Designing a minibinder against a leucine-rich repeat protein from Pirellulaceae

How does a small helical protein hold on to a surface that is largely comfortable in water? The site before us runs from a helix through a loop into a strand, mixing flexible, positively charged side chains with amides and a few hydrophobic groups. Any polar group that a binder covers must give up some of its water, and it needs something in return.

Our target is a Pirellulaceae sequence annotated as Leucine Rich repeats (2 copies), possibly one domain of a larger protein: MPKEPDPVEIVEFLKSQGVHIRMRKSGQVHTLDFSDCDWKPDDHSIHQLEVLQNLEVLNCEQAPLTDAAVESILRHSGVKLLTLSGTGLSTEAIKRLRQNLIGCRIIA

We start from this 84-residue minibinder: GKKEELLKEFEALLKALAKIFGVPSYKPYFELLKKKGPKYTVEDLLDNLIFIFADAAGQEITEEEFKKAREKVLKEYEKVKAEQ

In silico complex, binder last:
Amino acid sequence: MPKEPDPVEIVEFLKSQGVHIRMRKSGQVHTLDFSDCDWKPDDHSIHQLEVLQNLEVLNCEQAPLTDAAVESILRHSGVKLLTLSGTGLSTEAIKRLRQNLIGCRIIA
Amino acid sequence: GKKEELLKEFEALLKALAKIFGVPSYKPYFELLKKKGPKYTVEDLLDNLIFIFADAAGQEITEEEFKKAREKVLKEYEKVKAEQ
């Protein structure tokens, strides 16, 4: 049974930027892949994406993220694949993500 | 049942990791996995746990060292699993 879908305005914005999106049958976002997209999320944008309820794949390759994004990323407790190569995250931030997202494959 | 079988696999994996990286006890990680891990498979956890155990052992591992460690961990995991 689908739960509540993710907010339509956020999904439509991401589509308008050319983000590769895979949707669950519930209307919740499964995958966000920014790797081939000119628009990349910064710390503020990642914070706004916390509204996504059941995100499983997040590819933020080359995104202008700093360690300030860590708390926002951690909100996605169900993420199983997280790509952060080419971001501004420190080694310590990556360690913290690995320790708190124990079932998540992290490519950094 | 299925949860108990999965936890046996997690324990075997953690024993293998502790042995390969020389970590004194796998048990704190097993308690964590009992609380947070049942929705994951061994395959979901393997790569991330290698980095976690390397860090616990005070080791910063290269990509090549990761690949070799992964092979060693998998072989030991299968051995431990077979002994259960």
């Amino acid at each position: 049974m689908p739960k509540e879908p993710d907010p339509v305005e956020i999904v439509e914005f991401l589509k308008s930027q050319g983000v590769h999106i895979r949707m669950r049958k519930s209307g919740q976002v499964h995958t966000l892949d920014f790797s081939d997209c000119d628009w990349k999320p910064d710390d503020h944008s990642i914070h706004q994406l916390e509204v996504l309820q059941n995100l499983e794949v997040l590819n933020c390759e080359q995104a202008p993220l700093t360690d300030a994004a860590v708390e926002s990323i951690l909100r996605h407790s169900g993420v199983k694949l997280l790509t952060l190569s080419g971001t501004g995250l420190s080694t310590e931030a990556i360690k913290r993500l690995r320790q708190n997202l124990i079932g998540c494959r992290i490519i950094a | 049942g299925k949860k108990e079988e999965l936890l046996k696999e997690f324990e075997a994996l953690l024993k293998a990791l502790a042995k390969i990286f020389g970590v004194p006890s796998y048990k704190p990680y097993f308690e964590l996995l009992k609380k947070k891990g049942p929705k994951y498979t061994v395959e979901d956890l393997l790569d991330n746990l290698i980095f976690i155990f390397a860090d616990a052992a005070g080791q910063e591992i290269t990509e090549e060292e990761f690949k070799k460690a992964r092979e060693k961990v998998l072989k030991e995991y299968e051995k431990v699993k077979a002994e259960q």

Every structure and binding outcome here is predicted by computer, and none is measured. The starting design is our first running best, and the prediction cannot place it on the target with confidence. All mutations are in the binder.

1. Does the candidate with serine in place of both Tyr40 and Asp44 hold on to the target more tightly? Seemingly not; its predicted grip loosens. A loop loses an aromatic ring and the third helix loses a negative charge, leaving two small hydroxyl side chains. Neither design has a trustworthy position on the target, and we cannot divide the blame between the mutations.

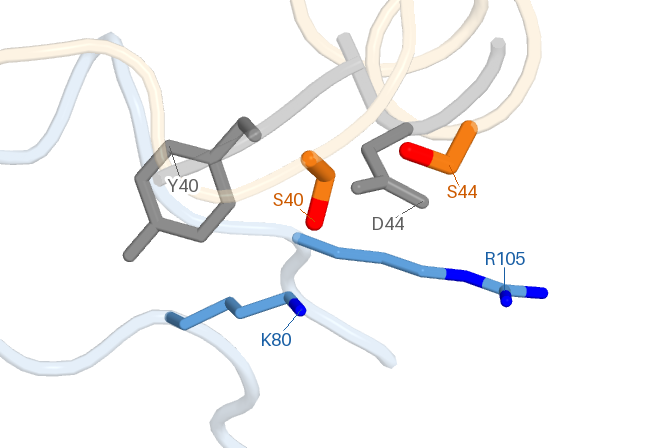
Serine in place of Tyr40 and Asp44 near target Lys80 and Arg105, with the old binder laid onto the new pose, old side chains in gray, new ones in orange and target residues in blue. In every panel, a dashed line is a polar contact in that particular model; some don't hold up in repeat predictions, and the text doesn't count them.

2. Can you tell me whether glutamine in place of Leu33, with leucine in place of Lys39, improves affinity? No, predicted affinity drops. The second helix trades a hydrophobic side chain for a polar one, while the following loop trades a charge for a hydrocarbon. The docking remains uncertain, so no contact explains the loss.

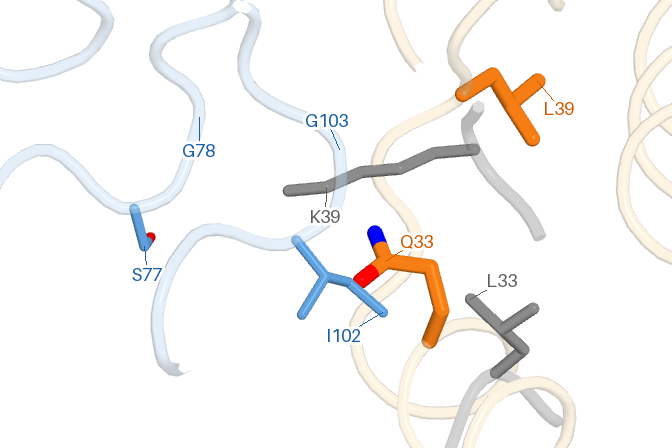
Glutamine in place of Leu33 and leucine in place of Lys39, with target Ser77, Gly78, Ile102 and Gly103.

3. Could valine in place of Asp55 cost the binder some of its grip? Yes, the modelled grip loosens. Valine removes a negative charge from the third helix, and its branch close to the backbone suits helices rather poorly. The charge may matter against so positive a site, but without a settled pose that is only an inference.

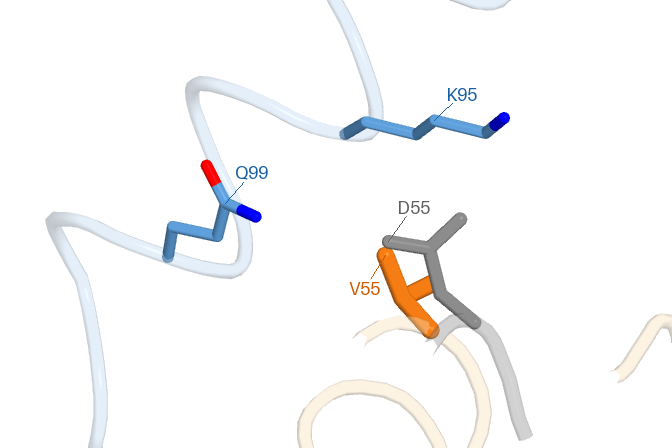
Valine in place of Asp55, with target Lys95 and Gln99.

4. Is glutamine in place of Tyr40, together with isoleucine in place of Leu49, a gain or a loss for binding, in your view? The prediction is a loss. The loop gives up its ring for an amide, and a hydrophobic side chain in the third helix changes shape. Both candidates lacking Tyr40 fare worse, which hints that the ring is useful, though each carries a second mutation and neither docks reliably.

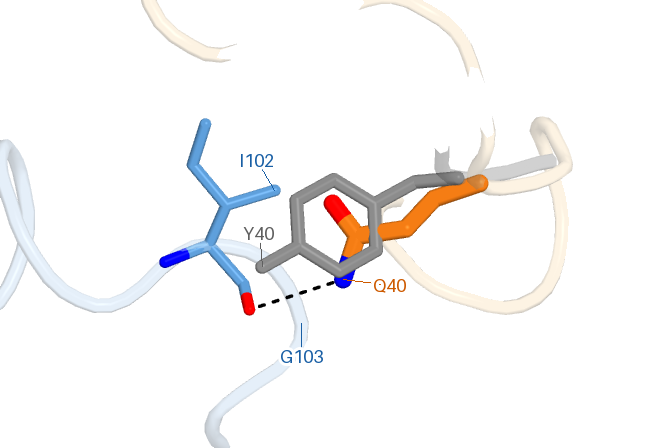
Glutamine in place of Tyr40, with target Ile102 and Gly103 and the old binder laid onto the new pose.

5. Does threonine in place of Asp44 give a tighter hold? Seemingly not; the computed hold weakens. This time position 44 changes alone, from an acid to a neutral, branched alcohol. Both serine and threonine remove its charge, a possible common cause, but we have no dependable contacts to check that against.

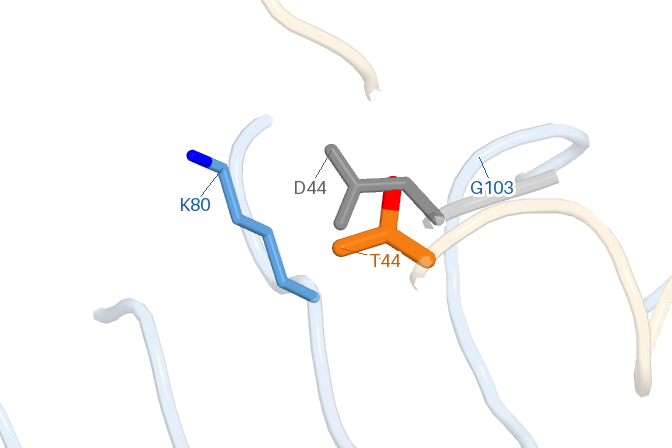
Threonine in place of Asp44, with target Lys80 and Gly103.

6. Would you say that proline in place of Leu33, with isoleucine in place of Phe51, improves affinity? No, affinity is predicted to fall. Proline takes a backbone hydrogen-bond donor out of the second helix, and isoleucine takes a broad aromatic face off the third. Either could matter, and the binder's placement is still unresolved.

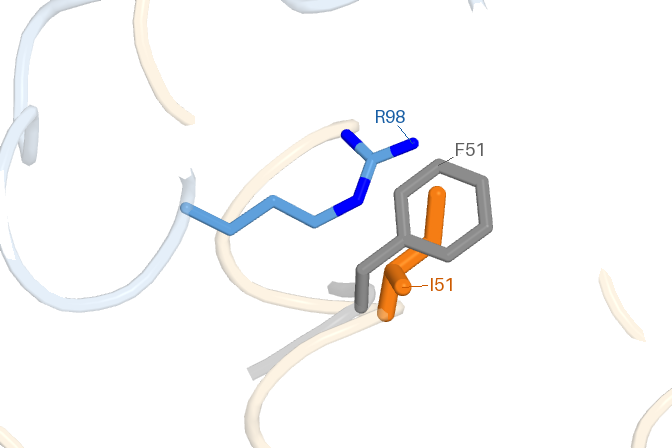
Isoleucine in place of Phe51, with target Arg98.

7. Could leucine in place of Phe30 weaken the grip? No, the predicted grip stays about as before. This position in the second helix remains hydrophobic and apparently tolerates a smaller side chain. No convincing interface emerges, and we keep the starting design.

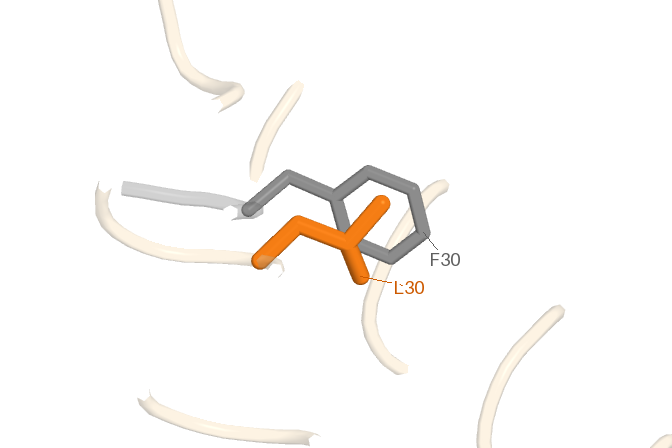
Leucine in place of Phe30, with no target residue close enough to be drawn.

8. Would you call tyrosine in place of Asn48 a gain or a loss? Seemingly a loss for predicted binding. A compact amide in the third helix, able to donate and accept hydrogen bonds, becomes a bulky ring with a distant hydroxyl. With neither version firmly placed, the cause stays open.

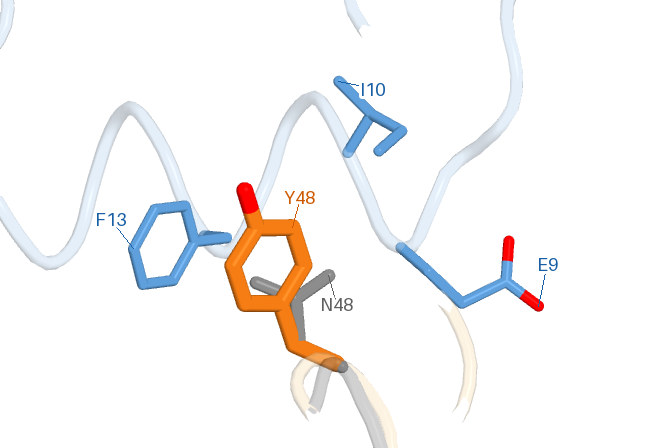
Tyrosine in place of Asn48, with target Glu9, Ile10 and Phe13 and the old binder laid onto the new pose.

9. Does the candidate with leucine in place of Asp47 hold on more tightly? It appears not; its modelled grip slackens. Leucine generally favors helices and offers hydrophobic surface where the third helix had a charge. Those properties are not enough to settle the binder on the target.

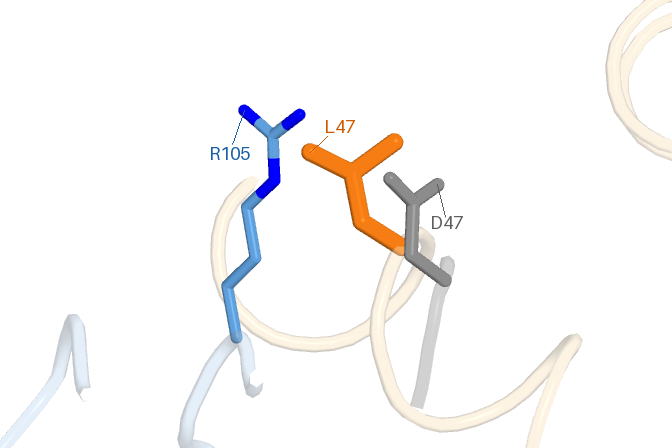
Leucine in place of Asp47, with target Arg105.

10. Can anyone tell me whether glutamate in place of Asn48 improves affinity? No, computed affinity drops. An acid might seem a natural partner for a positive site, but glutamate is also longer than asparagine and lacks its hydrogen-bond donor. The pose is too uncertain to show which difference counts.

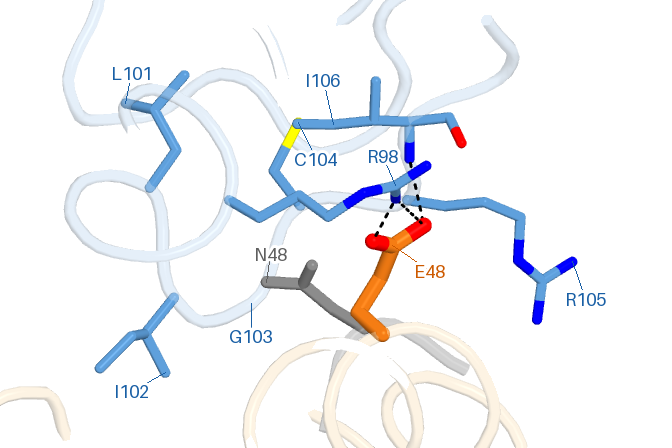
Glutamate in place of Asn48, with target Arg98 and the stretch from Leu101 to Ile106.

11. Could tryptophan in place of Asn48 cost the binder some grip? No, the expected grip is much the same. Again there is no reliable docking to interpret. Notice, though, that tryptophan is larger than tyrosine or glutamate, so bulk alone cannot explain their losses. The starting design remains the running best.

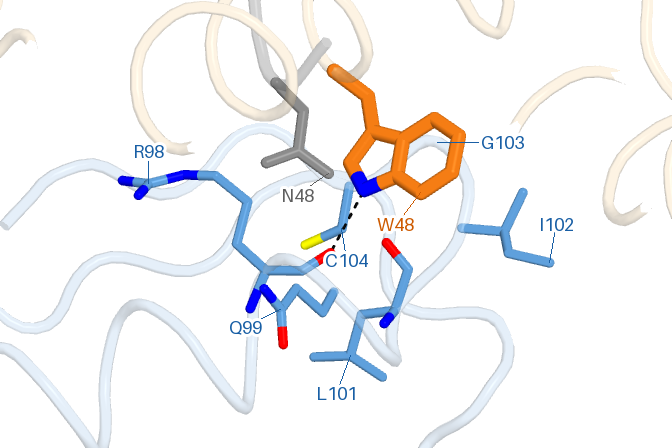
Tryptophan in place of Asn48, with target Arg98, Gln99 and the stretch from Leu101 to Cys104.

12. Is leucine in place of Phe51, paired with phenylalanine in place of Ile52, a gain or a loss? A loss, by the prediction. In effect the aromatic ring moves one step along the third helix, which turns it about a hundred degrees around the axis. Similar composition can thus present a different surface, although we have no firm contacts and cannot single out either mutation.

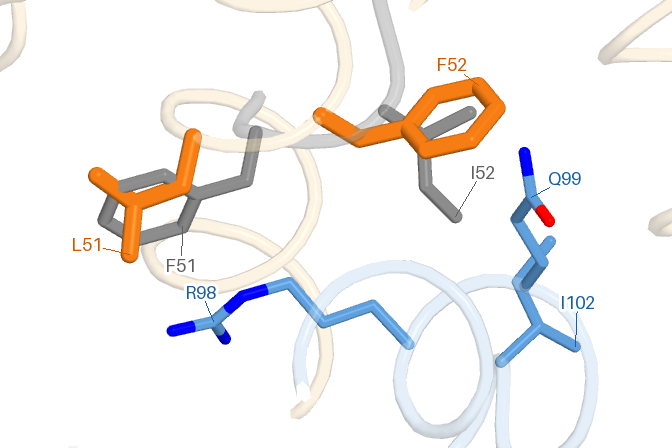
Leucine in place of Phe51 and phenylalanine in place of Ile52, with target Arg98, Gln99 and Ile102.

13. Does proline in place of Asp47 make the binder hold on more tightly? Seemingly yes; predicted binding improves, and this candidate becomes the running best. Where the aspartate version had no dependable placement, Pro47 now rests against the target's Arg105. That may surprise you, since proline often disrupts helices and aspartate could attract arginine. Removing the charge is unlikely to be the whole story, because leucine does that too and fares worse. Perhaps proline's compact ring, or its constraint on the backbone, lets this helix sit against the target.

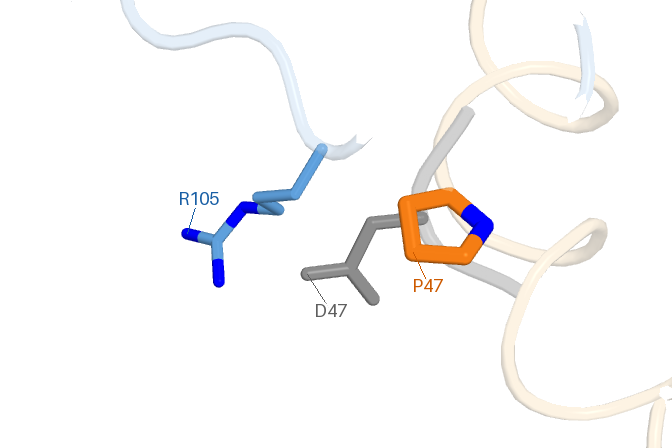
Proline in place of Asp47, with target Arg105.

14. With Pro47 carried forward, can you tell me whether leucine in place of Ile52 improves affinity? Yes, predicted affinity improves greatly, giving us a new running best. Isoleucine lay against the target's Gln99, and leucine keeps that contact while also reaching the target's Arg98. Elsewhere, Glu63 in the binder's fourth helix gains a salt bridge to target Arg105. The two side chains are isomers, with leucine branching one carbon farther from the backbone. That shape plausibly fits the third helix better against the target's helix and lets the rest of the binder settle.

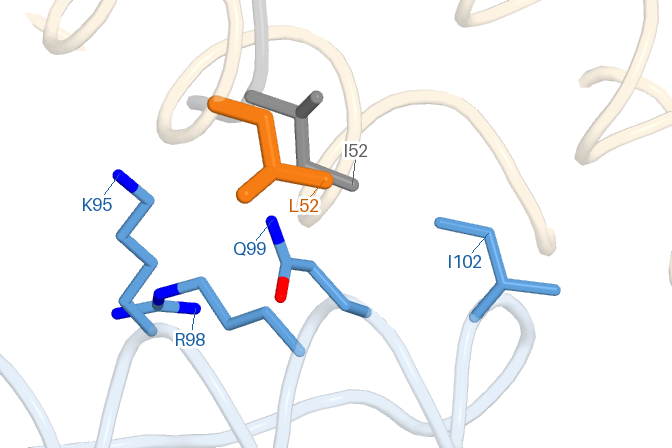
Leucine in place of Ile52, with target Lys95, Arg98, Gln99 and Ile102.

15. Could phenylalanine in place of Tyr29, with glutamate in place of Asp44, cost the running best some of its grip? No, the predicted grip tightens, and both mutations join Pro47 and Leu52. Position 29, in the second helix, loses a hydroxyl and has no lasting contact with the target in either form. Position 44 keeps its charge on a longer side chain, yet only grazes target Ile102 and Gly103, just as before. The contacts do not explain the gain, and neither mutation can claim it alone.

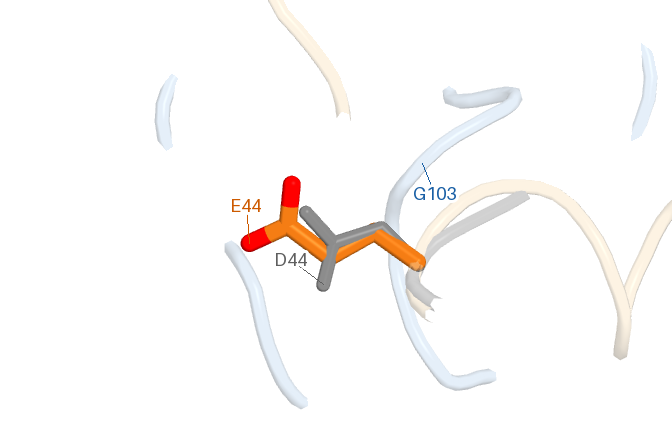
Glutamate in place of Asp44, with target Gly103.

16. Is glutamine in place of Asn48 a gain or a loss, in your view? Seemingly a large loss in predicted binding, so the running best stands. Asn48 hydrogen-bonds to the target's Arg98 and to the backbone of its Leu101, Ile102 and Cys104, while nestling against Arg98 and Ile102. With glutamine, the binder can no longer be placed confidently. The amide is the same but sits one carbon farther out, and since backbone partners have little freedom to follow it, the network probably cannot form. Tryptophan's neutral result came in a design that had no settled interface to lose.

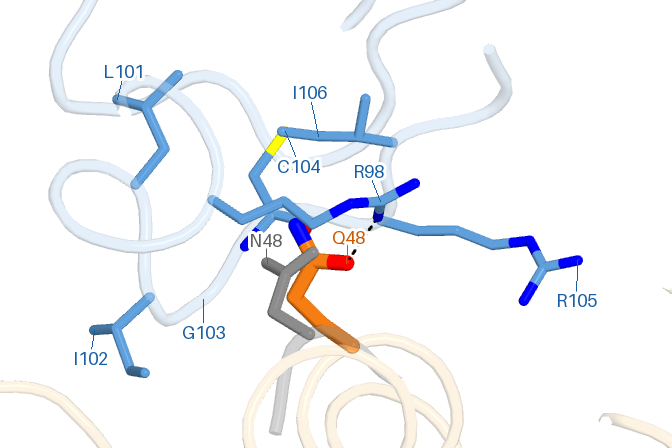
Glutamine in place of Asn48, with target Arg98 and the stretch from Leu101 to Ile106.

The best design overall is candidate 15, which carries Phe29, Glu44, Pro47 and Leu52. It has a confidently modelled interface and is predicted to bind far better than the start. Its sequence is: GKKEELLKEFEALLKALAKIFGVPSYKPFFELLKKKGPKYTVEELLPNLIFLFADAAGQEITEEEFKKAREKVLKEYEKVKAEQ

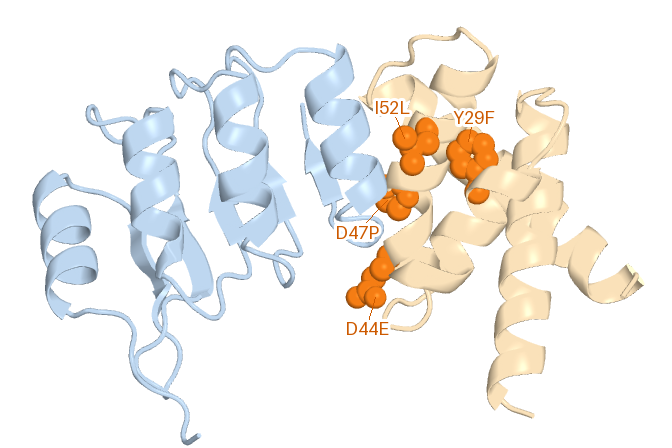
The whole final complex, with the target in pale blue, the binder in pale orange and the side chains that differ from the start as orange spheres.

So what does this target want from a binder? The predictions favor a helix that presents a short amide, Asn48, to the target's Arg98 and to the backbone of its loop. Around that polar center they favor well-shaped, largely nonpolar packing. The binder's Pro47 meets Arg105, its Phe51 meets Arg98, and its Leu52 meets both Arg98 and Gln99, a reminder that long polar side chains also offer surfaces to pack against. The binder's Tyr40 and Leu45 cover the target's Ile102, with Tyr40 also reaching Gly103, while binder Lys36 lies against target Asn100.

Acids complete the modelled interface, with binder Asp55 pairing with target Lys95 and binder Glu63 with target Arg105. Phe29 and Glu44 are favored as a pair, for reasons the contacts leave unclear.

The predictions argue against lengthening the amide at position 48, returning to isoleucine at 52, or using leucine at 47. More tentatively, since the evidence comes from designs with uncertain poses, they discourage removing the acids at 44 and 55 or the rings at 40 and 51, which were only changed alongside other mutations. Above all, they favor exact reach and shape: here, moving one branch or adding one carbon makes a large difference to predicted binding.